Side-chain changes in an antibody Fv modelled against a Halovivax HalOD1 protein

The target was a HalOD1 output domain-containing protein from Halovivax, and the sequence used may represent a single domain of it.

Target sequence: MTTPTPSTNSHRRDLTMAITDAVADATDSEPLELTPLYEAIDPDALGALFAGRESTGKEITFTYEGRRVTVTDKSQVIVGKEQSV

Starting Fv, with heavy chain (HC) and light chain (LC) each numbered sequentially: VH: QVQLVQSGAEVKKTGSSVKVSCKASGYTDDFYYMHWVRQAPGQALEWMGHFYIEGGVPKYNDKFKGRVTLTVDRSMSTAYMELSSLRSEDTAMYYCKTTEGGFDYWGQGTMVTVSS VL: DIVMTQSPDSLAVSLGERATINCKSSQSLAVSLNNNALLTWYQQKPGQPPKLLIYWADILASGVPDRFSGSGSGTDFTLTISSLQAEDVAVYYCQNSLSPPKTFGQGTKVEIK

Co-folded model of the target and the binder:
Amino acid sequence: MTTPTPSTNSHRRDLTMAITDAVADATDSEPLELTPLYEAIDPDALGALFAGRESTGKEITFTYEGRRVTVTDKSQVIVGKEQSV
Amino acid sequence: QVQLVQSGAEVKKTGSSVKVSCKASGYTDDFYYMHWVRQAPGQALEWMGHFYIEGGVPKYNDKFKGRVTLTVDRSMSTAYMELSSLRSEDTAMYYCKTTEGGFDYWGQGTMVTVSS
Amino acid sequence: DIVMTQSPDSLAVSLGERATINCKSSQSLAVSLNNNALLTWYQQKPGQPPKLLIYWADILASGVPDRFSGSGSGTDFTLTISSLQAEDVAVYYCQNSLSPPKTFGQGTKVEIK
Repeated sequence: MTTPTPSTNSHRRDLTMAITDAVADATDSEPLELTPLYEAIDPDALGALFAGRESTGKEITFTYEGRRVTVTDKSQVIVGKEQSV
Repeated sequence: QVQLVQSGAEVKKTGSSVKVSCKASGYTDDFYYMHWVRQAPGQALEWMGHFYIEGGVPKYNDKFKGRVTLTVDRSMSTAYMELSSLRSEDTAMYYCKTTEGGFDYWGQGTMVTVSS
Repeated sequence: DIVMTQSPDSLAVSLGERATINCKSSQSLAVSLNNNALLTWYQQKPGQPPKLLIYWADILASGVPDRFSGSGSGTDFTLTISSLQAEDVAVYYCQNSLSPPKTFGQGTKVEIK
């Protein structure tokens, strides 16, 4: 009768990997050389970008490995140029 | 479906410790936080800390001055909150919770009563 | 630590009338330049765990009636119940969801006048 809303756990795992892969590429690093993503952005915040299949219209911008990273509710990951604090 | 089931009520004396368990089911991976929140009778909600399951890293509310220890037994899918040096003002309902994309999952609560 | 301050502490509203609860954070909860803020609202009825009402300051959680709405940005946020119903008698909490410690406001008790 009631179909449960899919868990967002797989979205967080996929998004985490997408972010670390994108930043590793941008910094000419291997993903294992990066600091853990949870030190730069709260995984709960990343999970909050999704509400099942509906668009939240939200995005998050944070600094990771010296780069500005923007993540959208469509799972788009945009890695900016190297940033100074 | 995510479910959080907590251990039963505890009655403790001042100066002792309590360890509350929270067994999680319905998760397919370890990419989530377990949060601990307490509420004294008639009082506001208080965030105690969280533990990122995959990373094994706790973060704490400094209000508790190091009296809180959060741990996880991943093989049992169970999170633990230990509060030491108990005081009467630690009498409260203790909740574990997780948050998933616009959904919140809460344990049923564990009442801890601290008396002299 | 980000301090969350709600006003008022209690509120009495007639059935069918508007209830408005304010929440102020000591620091900005914005996560982008476009007013995206990680502010969460909870409803708690006696003897129950809190229930998620609103996340991202203005998005209703699944199953929450549309008489509830959230607004605000930066440090100033508002929860509105457009037409108070009997089942809305509860204590309402805002929470910093941006960063640890993820502190709660002191709560606002809503009663029928």

The site on the target spanned an N-terminal stretch from Thr5 to Arg13, a largely helical region including Tyr38 and Asp42 to Ala51, and a loop and strand from Thr56 to Thr61. All structures and effects were computed, by comparing predicted interfaces, and none was measured. Residues without an HC or LC label belong to the target.

1. The first variant carried LC L38F, in CDR-L1, where leucine had rested against Ala45. The modelled interface deteriorated, and the complex could not be placed reliably. The aromatic ring may have been too bulky for this spot.

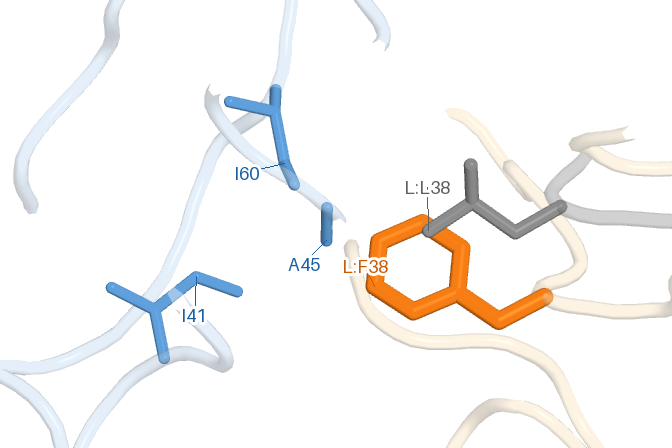
LC L38F beside Ile41, Ala45 and Ile60, with the old side chain gray, the new one orange and target residues blue. Each close-up shows one of several predicted models, with close polar atoms joined by dashes; the text goes by what most predictions agree on, which may be fewer bonds.

2. HC G101D was paired with LC S32I. The CDR-H3 glycine had lain loosely against Thr8, Gly47, Ala48 and Phe50 to Gly52, while the CDR-L1 serine grazed Glu59. The modelled interface deteriorated, leaving the pose uncertain. Aspartate may have crowded the glycine's surroundings, although the changes were not separated.

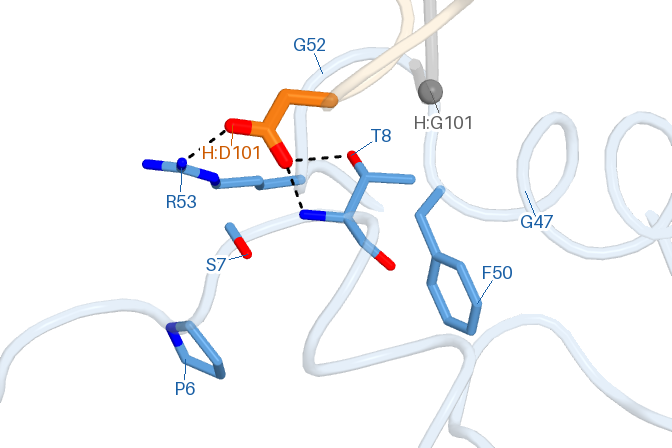
HC G101D near Thr8, Gly47, Phe50 and Gly52.

3. HC F31L accompanied LC V31I. The CDR-H1 phenylalanine had leaned on Arg13 and made a backbone hydrogen bond to Arg12; the CDR-L1 valine had touched Ile60 and paired its backbone with that of Thr61. Conservative as both changes were, the modelled interface deteriorated. Without a dependable pose, the cause remained unclear.

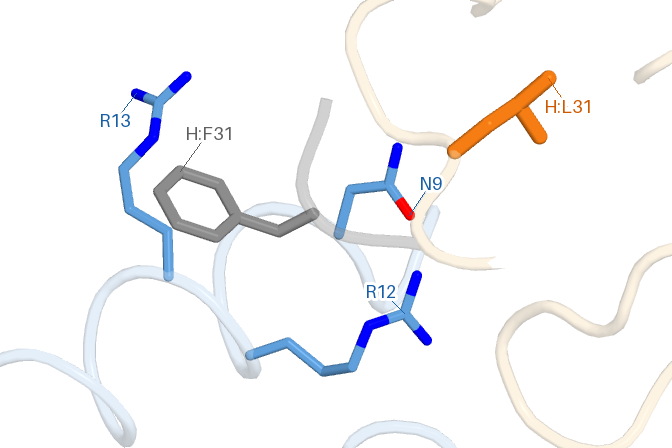
HC F31L laid onto the earlier pose, near Asn9, Arg12 and Arg13.

4. HC E100L and LC K102I replaced charged residues in CDR-H3 and CDR-L3. The glutamate had hydrogen-bonded to Thr8 and formed a salt bridge with Arg12, and the lysine had bridged to Asp42. The modelled interface deteriorated sharply, with no trustworthy pose. Hydrophobic side chains presumably left these target charges without partners.

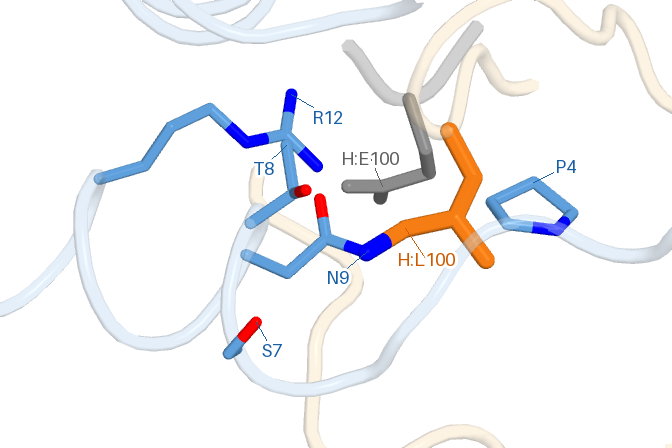
HC E100L near Thr8, Asn9 and Arg12.

5. HC D29L altered a CDR-H1 aspartate that had lain against Arg13 in a salt bridge. The modelled interface was essentially unchanged, and the starting design remained the running best. Leucine found no lasting partner; HC Tyr27 left Asn9 and HC Phe31 lost its packing with Arg13, while HC Tyr32 met Arg12. The salt bridge appeared dispensable here.

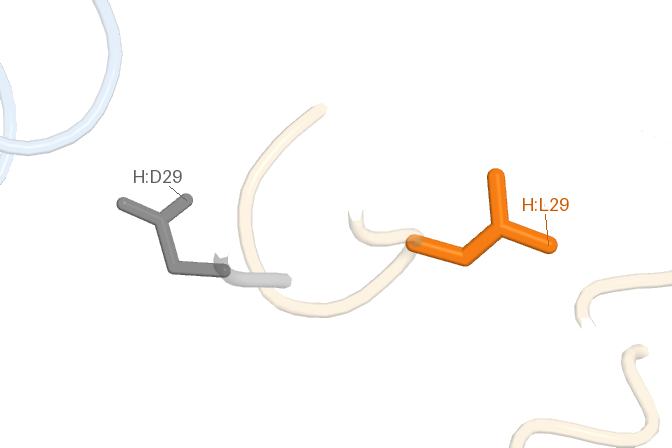
HC D29L, with the old binder laid onto the new pose and no target residue close enough to draw.

6. HC G101D, at the glycine near Thr8 and Phe50, was combined with LC L38P, at the leucine on Ala45. A large deterioration of the modelled interface followed, and no pose could be trusted. Proline may have distorted CDR-L1, or aspartate crowded the site, or both.

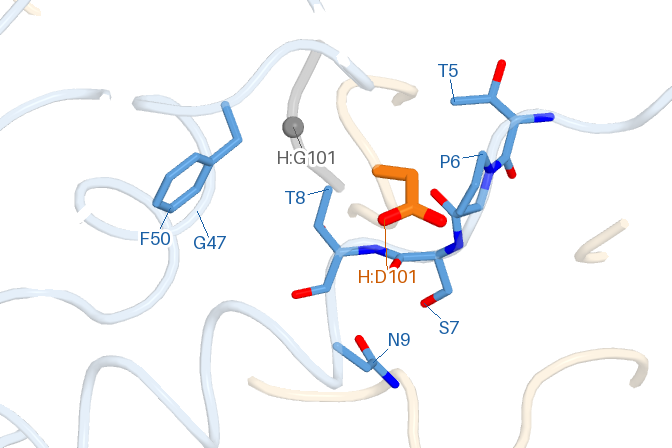
HC G101D laid onto the earlier pose, near Thr8, Gly47 and Phe50.

7. LC N36D changed a CDR-L1 asparagine that had rested on Lys58 and hydrogen-bonded to the Glu59 backbone. The modelled interface improved, and this variant became the running best. Aspartate kept those contacts and added a salt bridge to Lys58, probably benefiting from a complementary charge in nearly the same shape. The pose also shifted: HC Phe103 reached Gly52, while HC Tyr27, Asp29 and Tyr33 lost their packing against Asn9, Arg13 and Asp42, respectively.

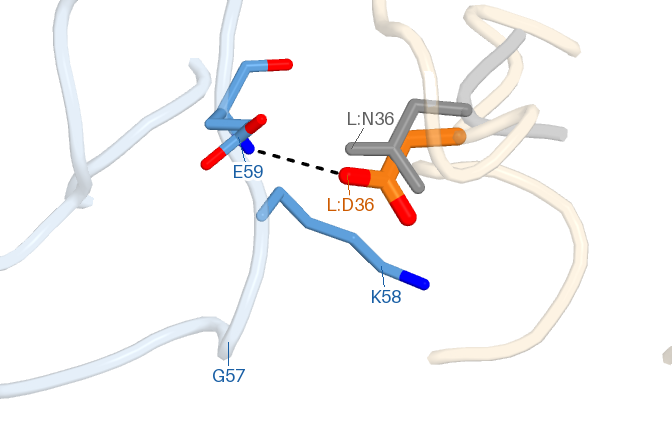
LC N36D beside Gly57, Lys58 and Glu59.

8. HC Y32L, at a CDR-H1 tyrosine touching Asn9, came with LC D36G, at the aspartate holding Lys58 and Glu59. The modelled interface deteriorated. Leucine touched both Asn9 and Arg12, but glycine made no persistent contact, and HC Phe103 left Gly52. Losing the aspartate was a plausible cause, though it was not isolated.

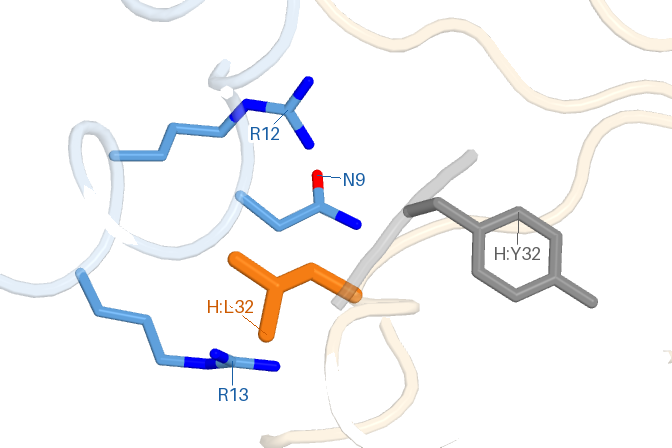
HC Y32L near Asn9, Arg12 and Arg13.

9. HC F31H replaced a phenylalanine that by now only brushed Asn9. The modelled interface held level, and the change was not retained. Histidine made a backbone hydrogen bond to Arg12 and lay against Arg13, while HC Phe103 lost Gly52. These contacts apparently offered no net gain.

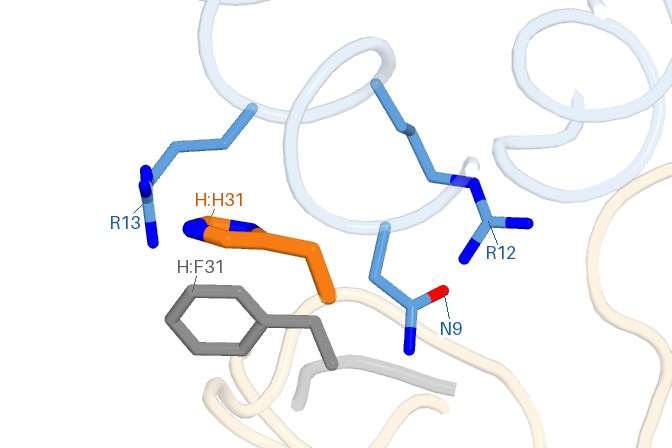
HC F31H near Asn9, Arg12 and Arg13.

10. HC F31D placed an acid at the same position, where phenylalanine skimmed Asn9. The modelled interface improved, giving a new running best. Aspartate formed a backbone hydrogen bond and a salt bridge with Arg12, rested on Arg13 and hydrogen-bonded to its backbone. LC Pro100 also settled against Asp42. Since histidine had reached the same arginines without benefit, negative charge was the likely advantage.

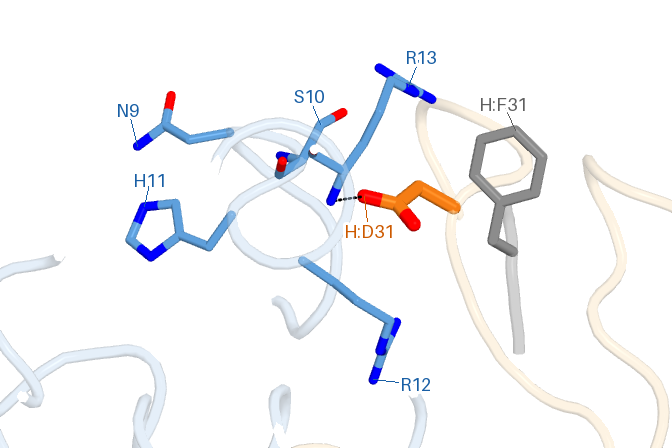
HC F31D beside the stretch from Asn9 to Arg13.

11. HC E100Q removed the charge of the glutamate bridged to Arg12. The modelled interface deteriorated. Glutamine hydrogen-bonded to Asn9 instead, and LC Pro100 lost its packing with Asp42. With size almost preserved, the result suggested that charge mattered.

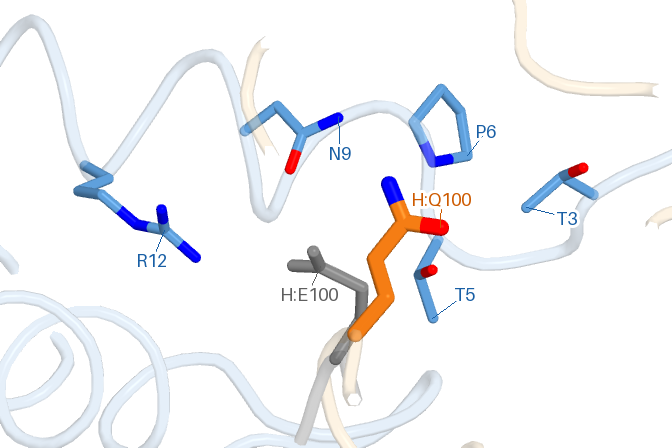
HC E100Q near Pro6, Asn9 and Arg12.

12. HC E100L, now alone, replaced that same partner of Arg12. Again the modelled interface deteriorated. Leucine lay against Asn9, while HC Tyr33 left Arg12, LC Pro100 left Asp42, and LC Lys102 lost a salt bridge to Asp44. Hydrophobic contact seemed no substitute for an acid.

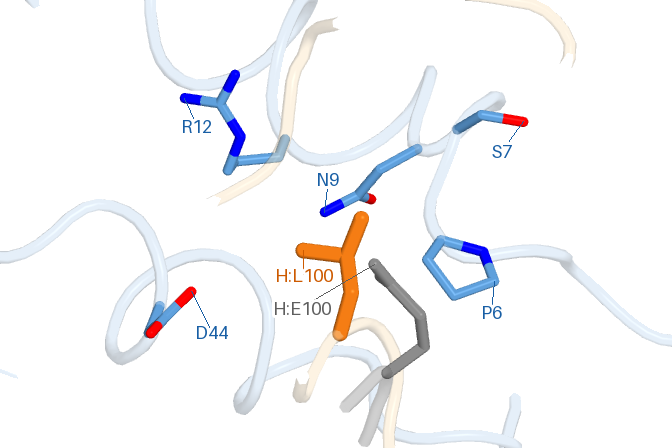
HC E100L near Asn9, Arg12 and Asp44.

13. LC P100A changed the CDR-L3 proline resting on Asp42. This variant showed a deterioration of the modelled interface. Alanine scarcely reached Asp42, and may also have loosened a loop that proline had restrained.

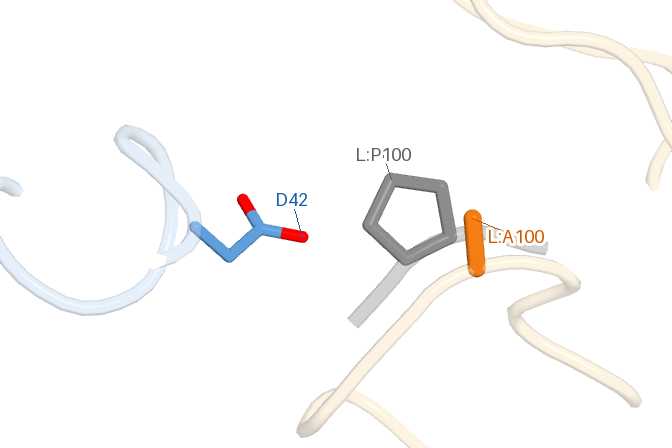
LC P100A beside Asp42.

14. HC Y33Q was joined by HC E100D. The CDR-H1 tyrosine had lain against Arg12, Pro43 and Asp44, and the glutamate had bridged to Arg12. The modelled interface improved, and both changes entered the running best. Glutamine stayed against Pro43 and Asp44 and hydrogen-bonded to Asp42 and Asp44, while the shorter acid gave up its salt bridge and touched Ser7. HC Tyr52 gained contact with Tyr38 and Pro43, and HC Val57 with Tyr38; packing of HC Asp31 with Arg13 and of LC Pro100 with Asp42 was lost. An amide plausibly suited the acidic patch, but neither change could be credited alone.

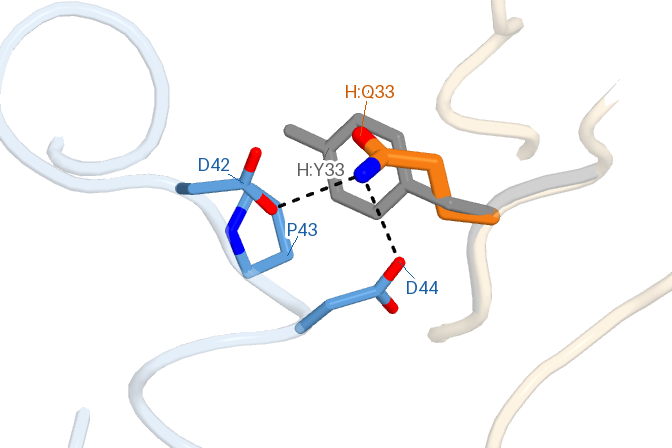
HC Y33Q beside Asp42, Pro43 and Asp44, with the old binder laid onto the new pose.

15. LC N34K lengthened a CDR-L1 residue in marginal contact with Glu59. The modelled interface neither improved nor deteriorated appreciably, so asparagine stayed. Lysine lay along Glu59 and hydrogen-bonded to the Gly57 backbone, but formed no salt bridge, perhaps explaining the lack of gain.

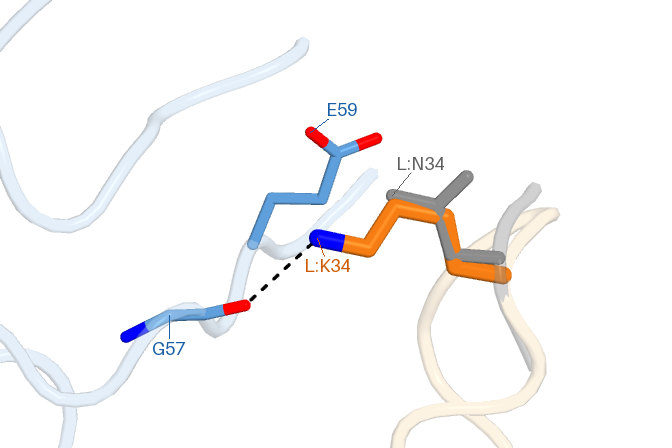
LC N34K near Gly57 and Glu59.

16. LC P100M replaced the proline, which now only grazed Asp42. The modelled interface deteriorated markedly. Methionine made equally faint contact. HC Gln33 lost its hydrogen bond to Asp42, HC Val57 left Tyr38 and HC Thr99 left Asp44, although HC Asp31 gained a salt bridge to Arg13 and LC Tyr55 met Ala51. Together with the alanine result, this suggested that proline mainly served to shape the loop.

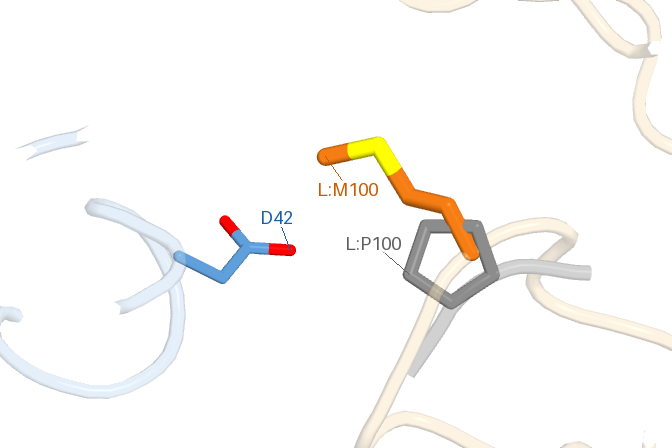
LC P100M beside Asp42.

The best design overall was variant 14, carrying HC F31D, Y33Q and E100D with LC N36D. Its modelled interface was confidently predicted and greatly improved over the start.

Final sequence: VH: QVQLVQSGAEVKKTGSSVKVSCKASGYTDDDYQMHWVRQAPGQALEWMGHFYIEGGVPKYNDKFKGRVTLTVDRSMSTAYMELSSLRSEDTAMYYCKTTDGGFDYWGQGTMVTVSS VL: DIVMTQSPDSLAVSLGERATINCKSSQSLAVSLNNDALLTWYQQKPGQPPKLLIYWADILASGVPDRFSGSGSGTDFTLTISSLQAEDVAVYYCQNSLSPPKTFGQGTKVEIK

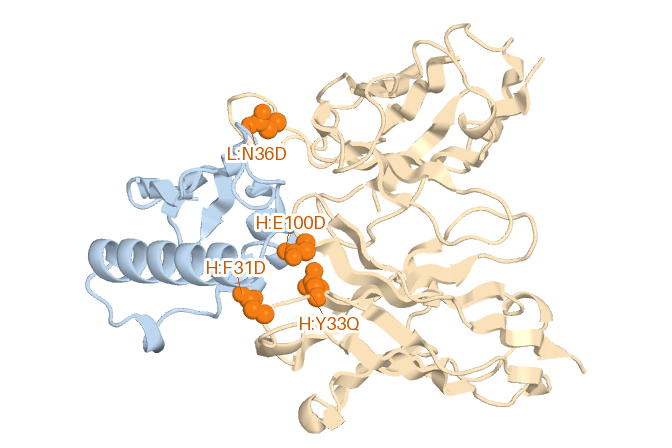
The whole final complex, with the target pale blue, the binder pale orange and side chains differing from the start as orange spheres.

The predictions favored acids facing the target's basic residues: aspartate at HC 31 for Arg12, and at LC 36 for Lys58. They also favored an acid at HC 100, although a direct salt bridge there was not essential. Asp42 and Asp44 were met by polar or basic partners, namely HC Gln33 (introduced alongside HC Asp100), HC His35 and LC Lys102. Hydrophobic contact came from LC Leu38 on Ala45 and from positions never varied alone: HC Tyr52 and Val57 on Tyr38, LC Val31 on Ile60, and LC Trp56 across Ala48, Leu49, Lys58 and Ile60. The predictions disfavored neutral residues at HC 100, an aromatic ring at LC 38 and replacement of LC Pro100, with weaker evidence, from paired changes only, against aspartate at HC 101.